# Changing an antibody Fv against a ferredoxin domain protein

Our target is a (2Fe-2S) ferredoxin domain-containing protein from Hyphomicrobiales: MHTKQKAIRQVKSEWRDVVLVCRKCSKKLDGGFGPDGKTSFVKALRRVLPSPKGKARKRPQMILEVGCFDVCPKGAVVALRADRPGGWLIIPKGTPIDEAARQLGLQPGTEPPEAGESAG

Here is the starting Fv, numbered sequentially along each chain: VH: EVQLQQSGPVLVKPGASVKISCKASGYTFTYYAMHWVRQSNGKSLEWIGRIAPESGKTSYKHNFKDKASLTVDKSSSTAYMELHSLTSEDSAVYYCARESFDYWGQGTTLTVSS VL: QAVVTQESALTTSPGETVTLTCRSSTGAITTDNSVNWVQEKPDHLFTGLIAGTTVRFPGVPARFSGSLIGDKAALTITGAQTEDEAIYFCALRYGHYAVFGGGTKLTVL

Computed backbone of the complex, before any changes:
Amino acid sequence: MHTKQKAIRQVKSEWRDVVLVCRKCSKKLDGGFGPDGKTSFVKALRRVLPSPKGKARKRPQMILEVGCFDVCPKGAVVALRADRPGGWLIIPKGTPIDEAARQLGLQPGTEPPEAGESAG
Amino acid sequence: EVQLQQSGPVLVKPGASVKISCKASGYTFTYYAMHWVRQSNGKSLEWIGRIAPESGKTSYKHNFKDKASLTVDKSSSTAYMELHSLTSEDSAVYYCARESFDYWGQGTTLTVSS
Amino acid sequence: QAVVTQESALTTSPGETVTLTCRSSTGAITTDNSVNWVQEKPDHLFTGLIAGTTVRFPGVPARFSGSLIGDKAALTITGAQTEDEAIYFCALRYGHYAVFGGGTKLTVL
């Protein structure tokens, strides 16, 4: 039997940093982050990163919620960098989000991104 | 770049109140808490309190609960500290500092003199 | 209420390694705590160095490092430079609260 095998091909993305966050831990906290303690970890983290809302492939810093695996800390979330999968961080509620970002190797932004500009 | 620009030096008499401003720029004001700290005699730092800009929710060191009132104006990205019933012991330099103490204002010198 | 204690003064020389410490009256400082380190230079110029006990802010030279040593938090300057002459404060965090140490004056001669 002779059939042609489709080749594996690559599609480009601009992802440089990928962070995985336990969805179950985040749900159990129901907030816990941000200045008021009422923002989810992922939402608070995205707010301080220079990558605004937009097309997923164009974001250099990507935050993904995934299923949690057997570490269910009280009052905290579990997060890790995809390029360091054995280094899980337990991040207590109330942790300043910029400290959490730096522990995850992310660089908080200093200004909100501007709206797109027309090419000249 | 993040900047915290405070109001200028203040000379007041005992018993007065004063309001110190801290205008933030270079970041989204509501995404970071703001702390207030004082430095007496050019040496020791004493944490006064913290405000969450979106809600206005505050936390104070116990001995400042009746001395200081923290507020914000979100539309101008400005934090305020009002100090009440001033005495000469309140003479100090007062700072705003962004959570987690990464950026500080230039300080506001308060002199309380009879 | 916690009292946070630092060395009042330390002297070092350019190129030397110096360690500043931060101790809490309420017990050991551990990985369950969060410590900030702040530098004060002349004319009330305050800048943050370290948050979360170990993490440098952007732009802070790599010679500055934060750690735990025994029951204390520590700021180590590996290869001190003359511009590092300053006062260094630690702050021990409790939820929204912070308690500052008395500050260490570092002289670099």

Every structure and binding effect I describe is computed, and none is measured in a laboratory.

## 1. Heavy Arg50→Trp

We begin in CDR-H2 with heavy Arg50→Trp, and the predicted effect on binding is unfavorable. Arginine hydrogen-bonds to the backbone of target Pro35, whereas tryptophan only rests against that residue. Packing seems a poor substitute for the bond, and the starting design remains our baseline.

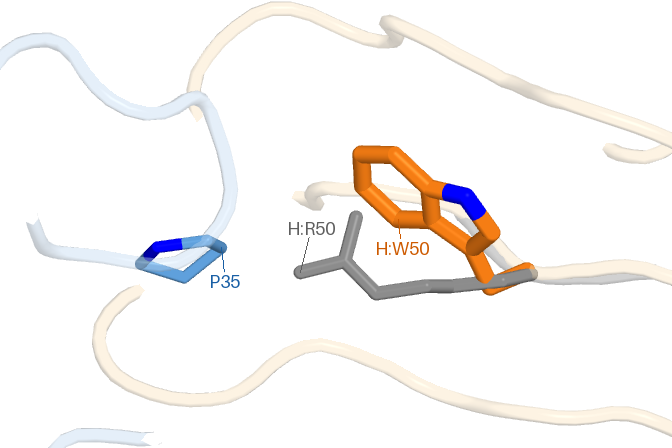
Heavy Arg50→Trp, with the old side chain in gray, the new one in orange and target Pro35 in blue. Here and below, any dashes link polar atoms that lie close in one sampled model; the text follows the consensus of the predictions, so the two can differ.

## 2. Heavy Glu54→Asp / light Val55→Leu

Following these changes in CDR-H2 and CDR-L2, the target is expected to be bound better than by the baseline. The aspartate settles against target Pro35 and Asp36, despite the like charge. Leucine keeps target Gln103 and trades Arg102 for Glu99, which also gains a hydrogen bond from heavy Ser100. We cannot apportion the credit, and both changes carry forward.

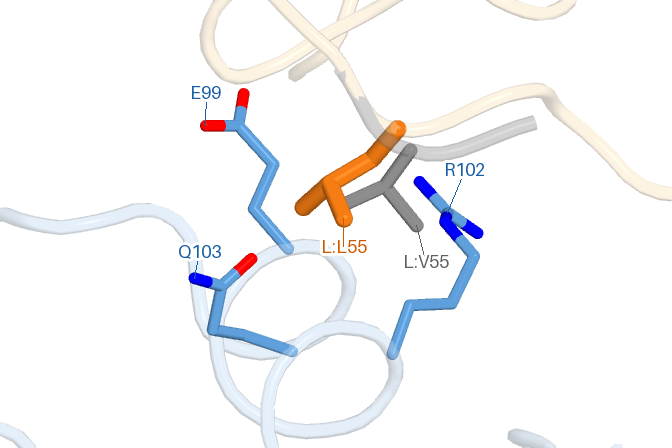
Light Val55→Leu beside target Glu99, Arg102 and Gln103.

## 3. Light Asn33→Asp / light Leu55→Val

Pair a CDR-L1 change with a return to valine, and modelled binding moves downward. Light position 33 makes no lasting contact either way. Valine goes back to target Arg102, while target Glu99 loses the leucine, light Ala51 and its bond to heavy Ser100. That suggests the longer leucine helps, so we keep it.

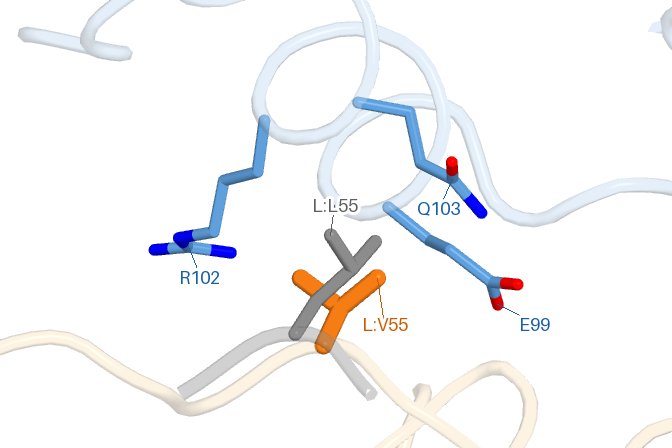
Light Leu55→Val beside target Glu99, Arg102 and Gln103.

## 4. Heavy Ala33→Trp / heavy Asp54→Trp

Now we evaluate tryptophans in CDR-H1 and CDR-H2, and the computed call is strongly unfavorable. In the baseline, the alanine grazes target Pro35, and the aspartate meets Pro35 and Asp36. Two large rings may crowd this loop, but the mutant cannot be placed reliably.

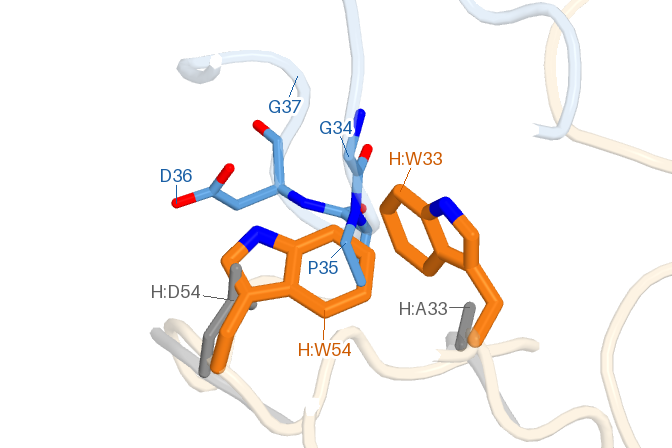
Heavy Ala33→Trp / heavy Asp54→Trp laid onto the baseline pose, with target Gly34 through Gly37.

## 5. Heavy Pro53→Glu / heavy Ser55→Trp

After these CDR-H2 changes, the target is predicted to be bound far worse. Proline ordinarily brushes target Pro35, and serine lies against target Asp36. Lost rigidity, added negative charge or extra bulk could each hurt; without a trustworthy pose, we cannot say which.

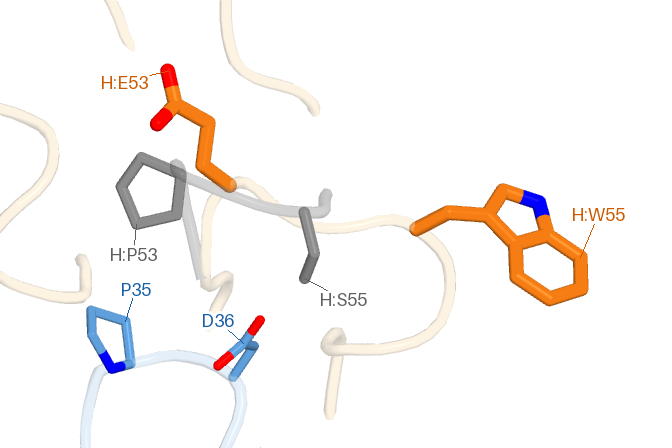
Heavy Pro53→Glu / heavy Ser55→Trp overlaid on the baseline pose, near target Pro35 and Asp36.

## 6. Heavy Arg50→Trp

Heavy Arg50→Trp returns on our updated baseline, and predicted binding moves downward. Heavy Ala33 and Lys57 pick up contacts with target Pro35 and Asp36, respectively. But the Pro35 backbone bond again gives way to packing, and target Glu99 loses light Ala51 and its bond to heavy Ser100. The gains apparently do not compensate.

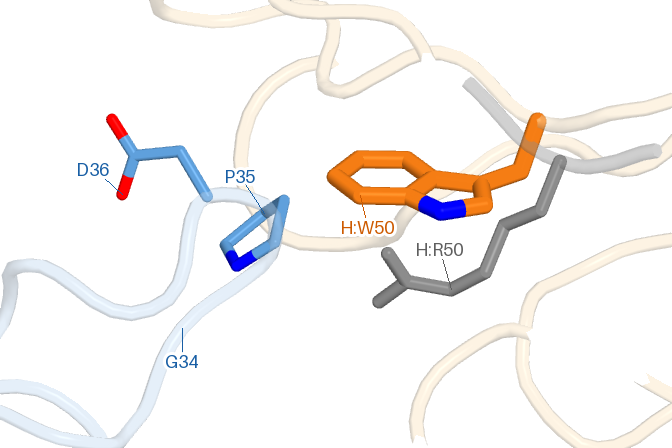
Heavy Arg50→Trp with target Gly34, Pro35 and Asp36.

## 7. Heavy Tyr27→Leu / heavy Ser55→Tyr

For this mutant in CDR-H1 and CDR-H2, the computed verdict on binding is unfavorable. Either residue at heavy position 27 only skims target Thr110. The new tyrosine keeps target Asp36 and reaches Lys38, but heavy Asp54 comes off target Pro35. Perhaps the ring displaces its neighbor, though neither change is tested alone.

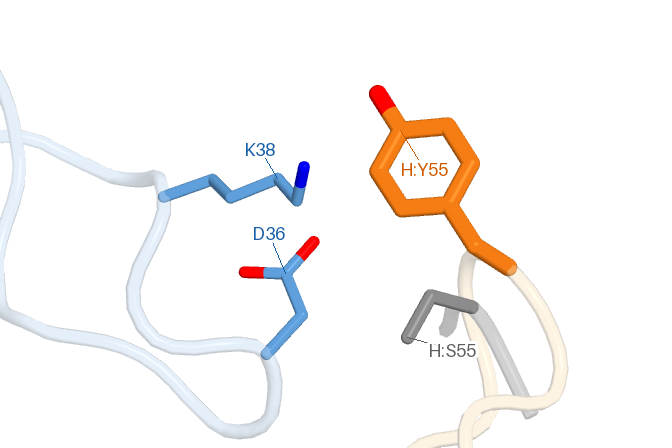
Heavy Ser55→Tyr with target Asp36 and Lys38.

## 8. Heavy Arg50→Lys / heavy Glu99→Leu

Following these changes in CDR-H2 and CDR-H3, the target is expected to be held far more weakly. In the baseline, the arginine bonds to target Pro35 and the glutamate leans on target Pro96. Lysine keeps arginine's charge but lacks its hydrogen-bonding geometry. That may matter, but no dependable structure emerges to tell us.

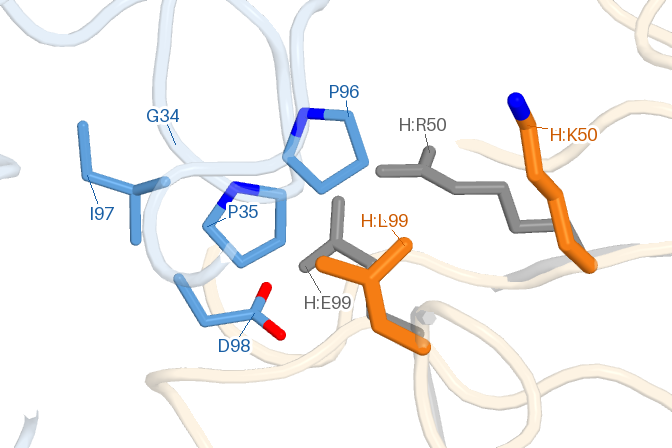
Heavy Arg50→Lys / heavy Glu99→Leu superimposed on the baseline pose, near target Pro35 and Pro96.

## 9. Heavy Thr28→Asn / light His96→Phe

With this pair in CDR-H1 and CDR-L3, modelled binding moves upward. Heavy position 28 gives up a faint touch on target Glu111. Where histidine scarcely reaches target Pro35, phenylalanine lies against Asp36. Heavy Lys57 also meets that aspartate and bonds to its backbone, while heavy Ala33 closes on Pro35. A snugger fit around the loop is the likely reason, and both changes join the baseline.

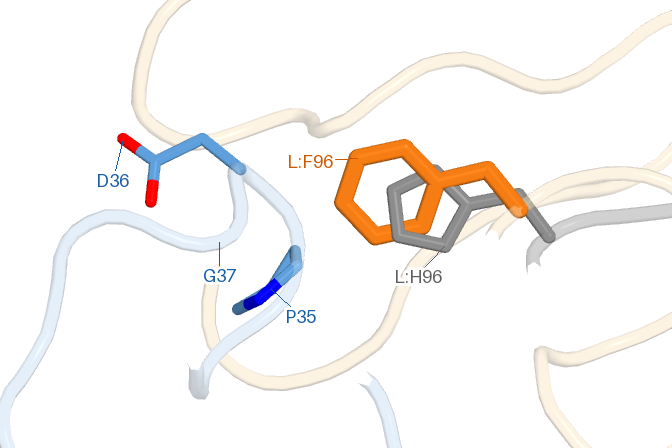
Light His96→Phe with target Pro35, Asp36 and Gly37.

## 10. Heavy Arg50→Ile / heavy Asp102→Arg

We assess another CDR-H2 and CDR-H3 pair, and the prediction is strongly unfavorable. Neither new residue holds a contact. Isoleucine's side chain cannot bond to target Pro35, and light Leu55 and Phe96 lose target Glu99 and Asp36, respectively. Removing a negative charge near target Asp98 sounds helpful, but any benefit appears overwhelmed.

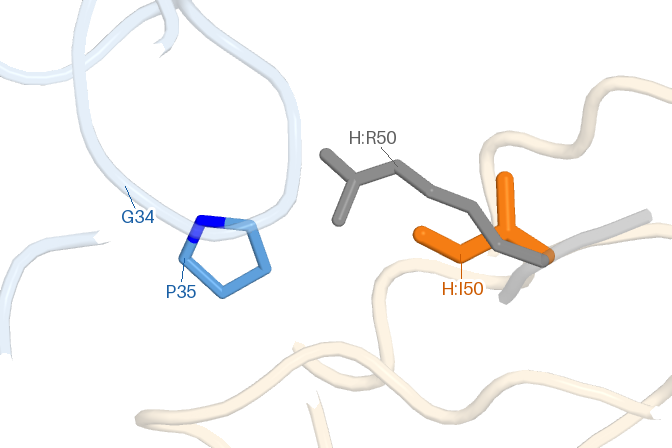
Heavy Arg50→Ile with target Gly34 and Pro35.

## 11. Heavy Ala52→Met

After this single CDR-H2 change, the target is predicted to be bound far worse than by the baseline. Alanine's methyl group tucks against target Pro35 and Asp36. Methionine probably has no room there, although the mutant's placement is too uncertain to show a clash.

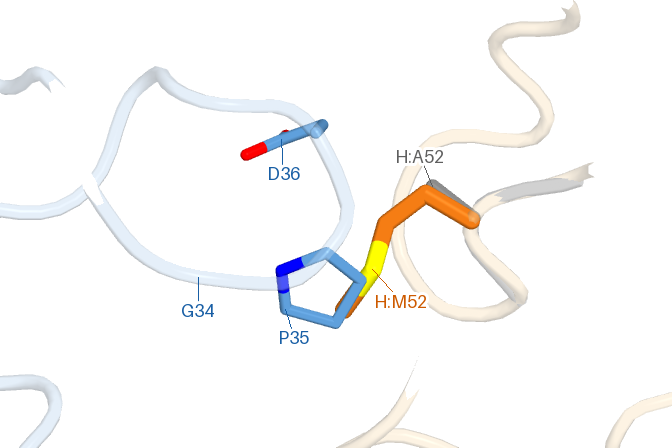
Heavy Ala52→Met laid onto the baseline pose, with target Gly34, Pro35 and Asp36.

## 12. Heavy Tyr32→Arg

Put arginine at this CDR-H1 position, and computed binding moves upward. Tyrosine simply sits against target Asp98; arginine forms a salt bridge with it and touches target Val48. Heavy Arg98 now bridges to the same aspartate. Charge pairing seems to outweigh the contacts lost by heavy Tyr31, Ala33 and Ser100, and this becomes our baseline.

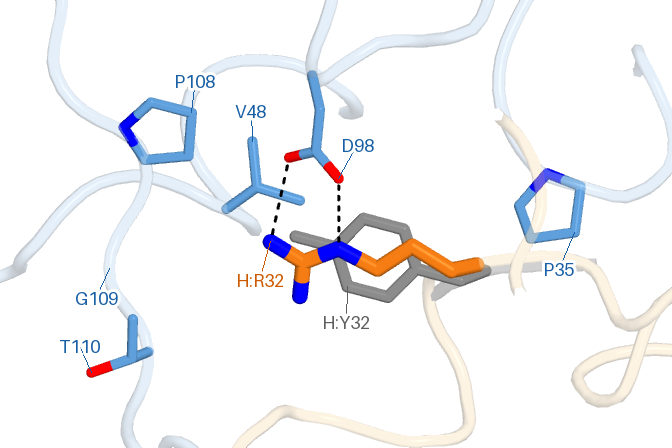
Heavy Tyr32→Arg among target residues including Val48 and Asp98.

## 13. Heavy Asn28→Ile / heavy Arg32→Lys

Both changes fall in CDR-H1, and the predicted call is unfavorable. Isoleucine finds target Pro112 and Pro113. Lysine keeps the bridge to target Asp98 but loses Val48. Heavy Arg98 loses its own bridge, and heavy Asp54 and Ser100 lose packing. Charge alone may not suffice at heavy position 32, though isoleucine could share the blame.

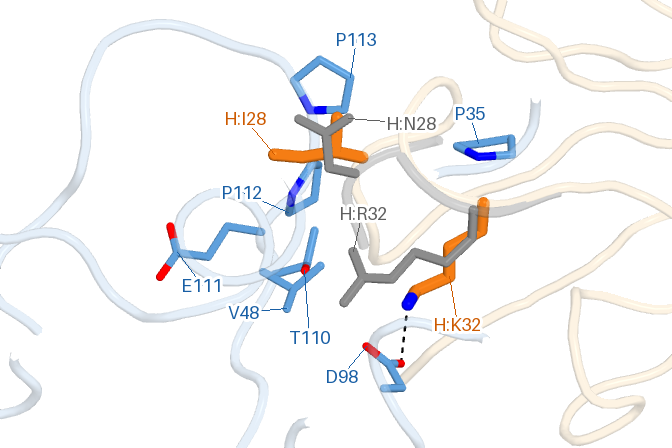
Heavy Asn28→Ile / heavy Arg32→Lys near target Val48, Asp98, Pro112 and Pro113.

## 14. Heavy Arg50→Trp / light Pro58→Gln

Following these CDR-H2 and CDR-L2 changes, the target is expected to be bound far less well. The bond to target Pro35 and the packing against target Arg102 both dwindle to glancing contacts. The Fv shifts: heavy Arg32 bonds to the backbone of target Gly109 and light Phe96 reaches target Pro96, while heavy Ser100 and light Ala51 release target Glu99. Plausibly, two anchors have loosened at once.

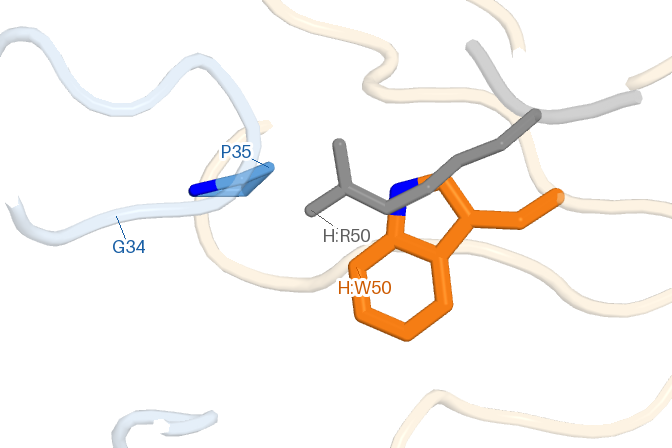
Heavy Arg50→Trp with target Gly34 and Pro35.

## What this target wants

Mutant 12 is our best design, with predicted binding far better than the start. It carries heavy Thr28→Asn / Tyr32→Arg / Glu54→Asp and light Val55→Leu / His96→Phe.

Here is its sequence: VH: EVQLQQSGPVLVKPGASVKISCKASGYNFTYRAMHWVRQSNGKSLEWIGRIAPDSGKTSYKHNFKDKASLTVDKSSSTAYMELHSLTSEDSAVYYCARESFDYWGQGTTLTVSS VL: QAVVTQESALTTSPGETVTLTCRSSTGAITTDNSVNWVQEKPDHLFTGLIAGTTLRFPGVPARFSGSLIGDKAALTITGAQTEDEAIYFCALRYGFYAVFGGGTKLTVL

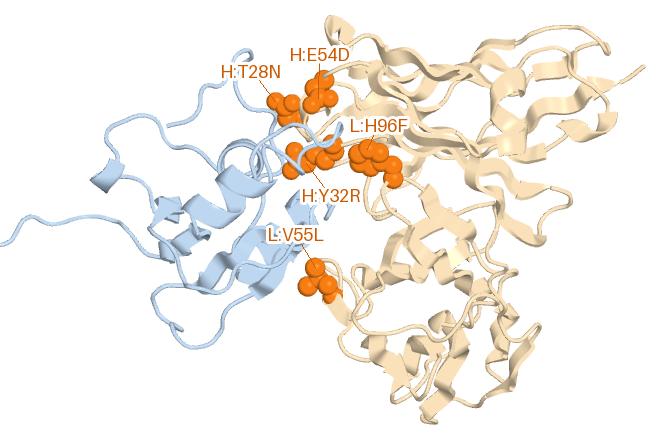
The final complex, with the target in pale blue, the Fv in pale orange and side chains that differ from the start as orange spheres.

At the target's Pro35–Asp36 loop, the predictions favor a backbone hydrogen bond from heavy Arg50 and compact residues at heavy positions 52, 54 and 55. An aromatic light Phe96 fits alongside, though it was never tested alone.

Along the target helix bearing Asp98, Glu99 and Arg102, they favor arginines at heavy positions 32 and 98 for salt bridges, a hydroxyl at heavy Ser100, and nonpolar packing from light Leu55 and Pro58.

They disfavor replacing heavy Arg50, which fares worse in every mutant that tries it, and adding bulk where CDR-H2 meets the loop, most clearly at heavy Ala52.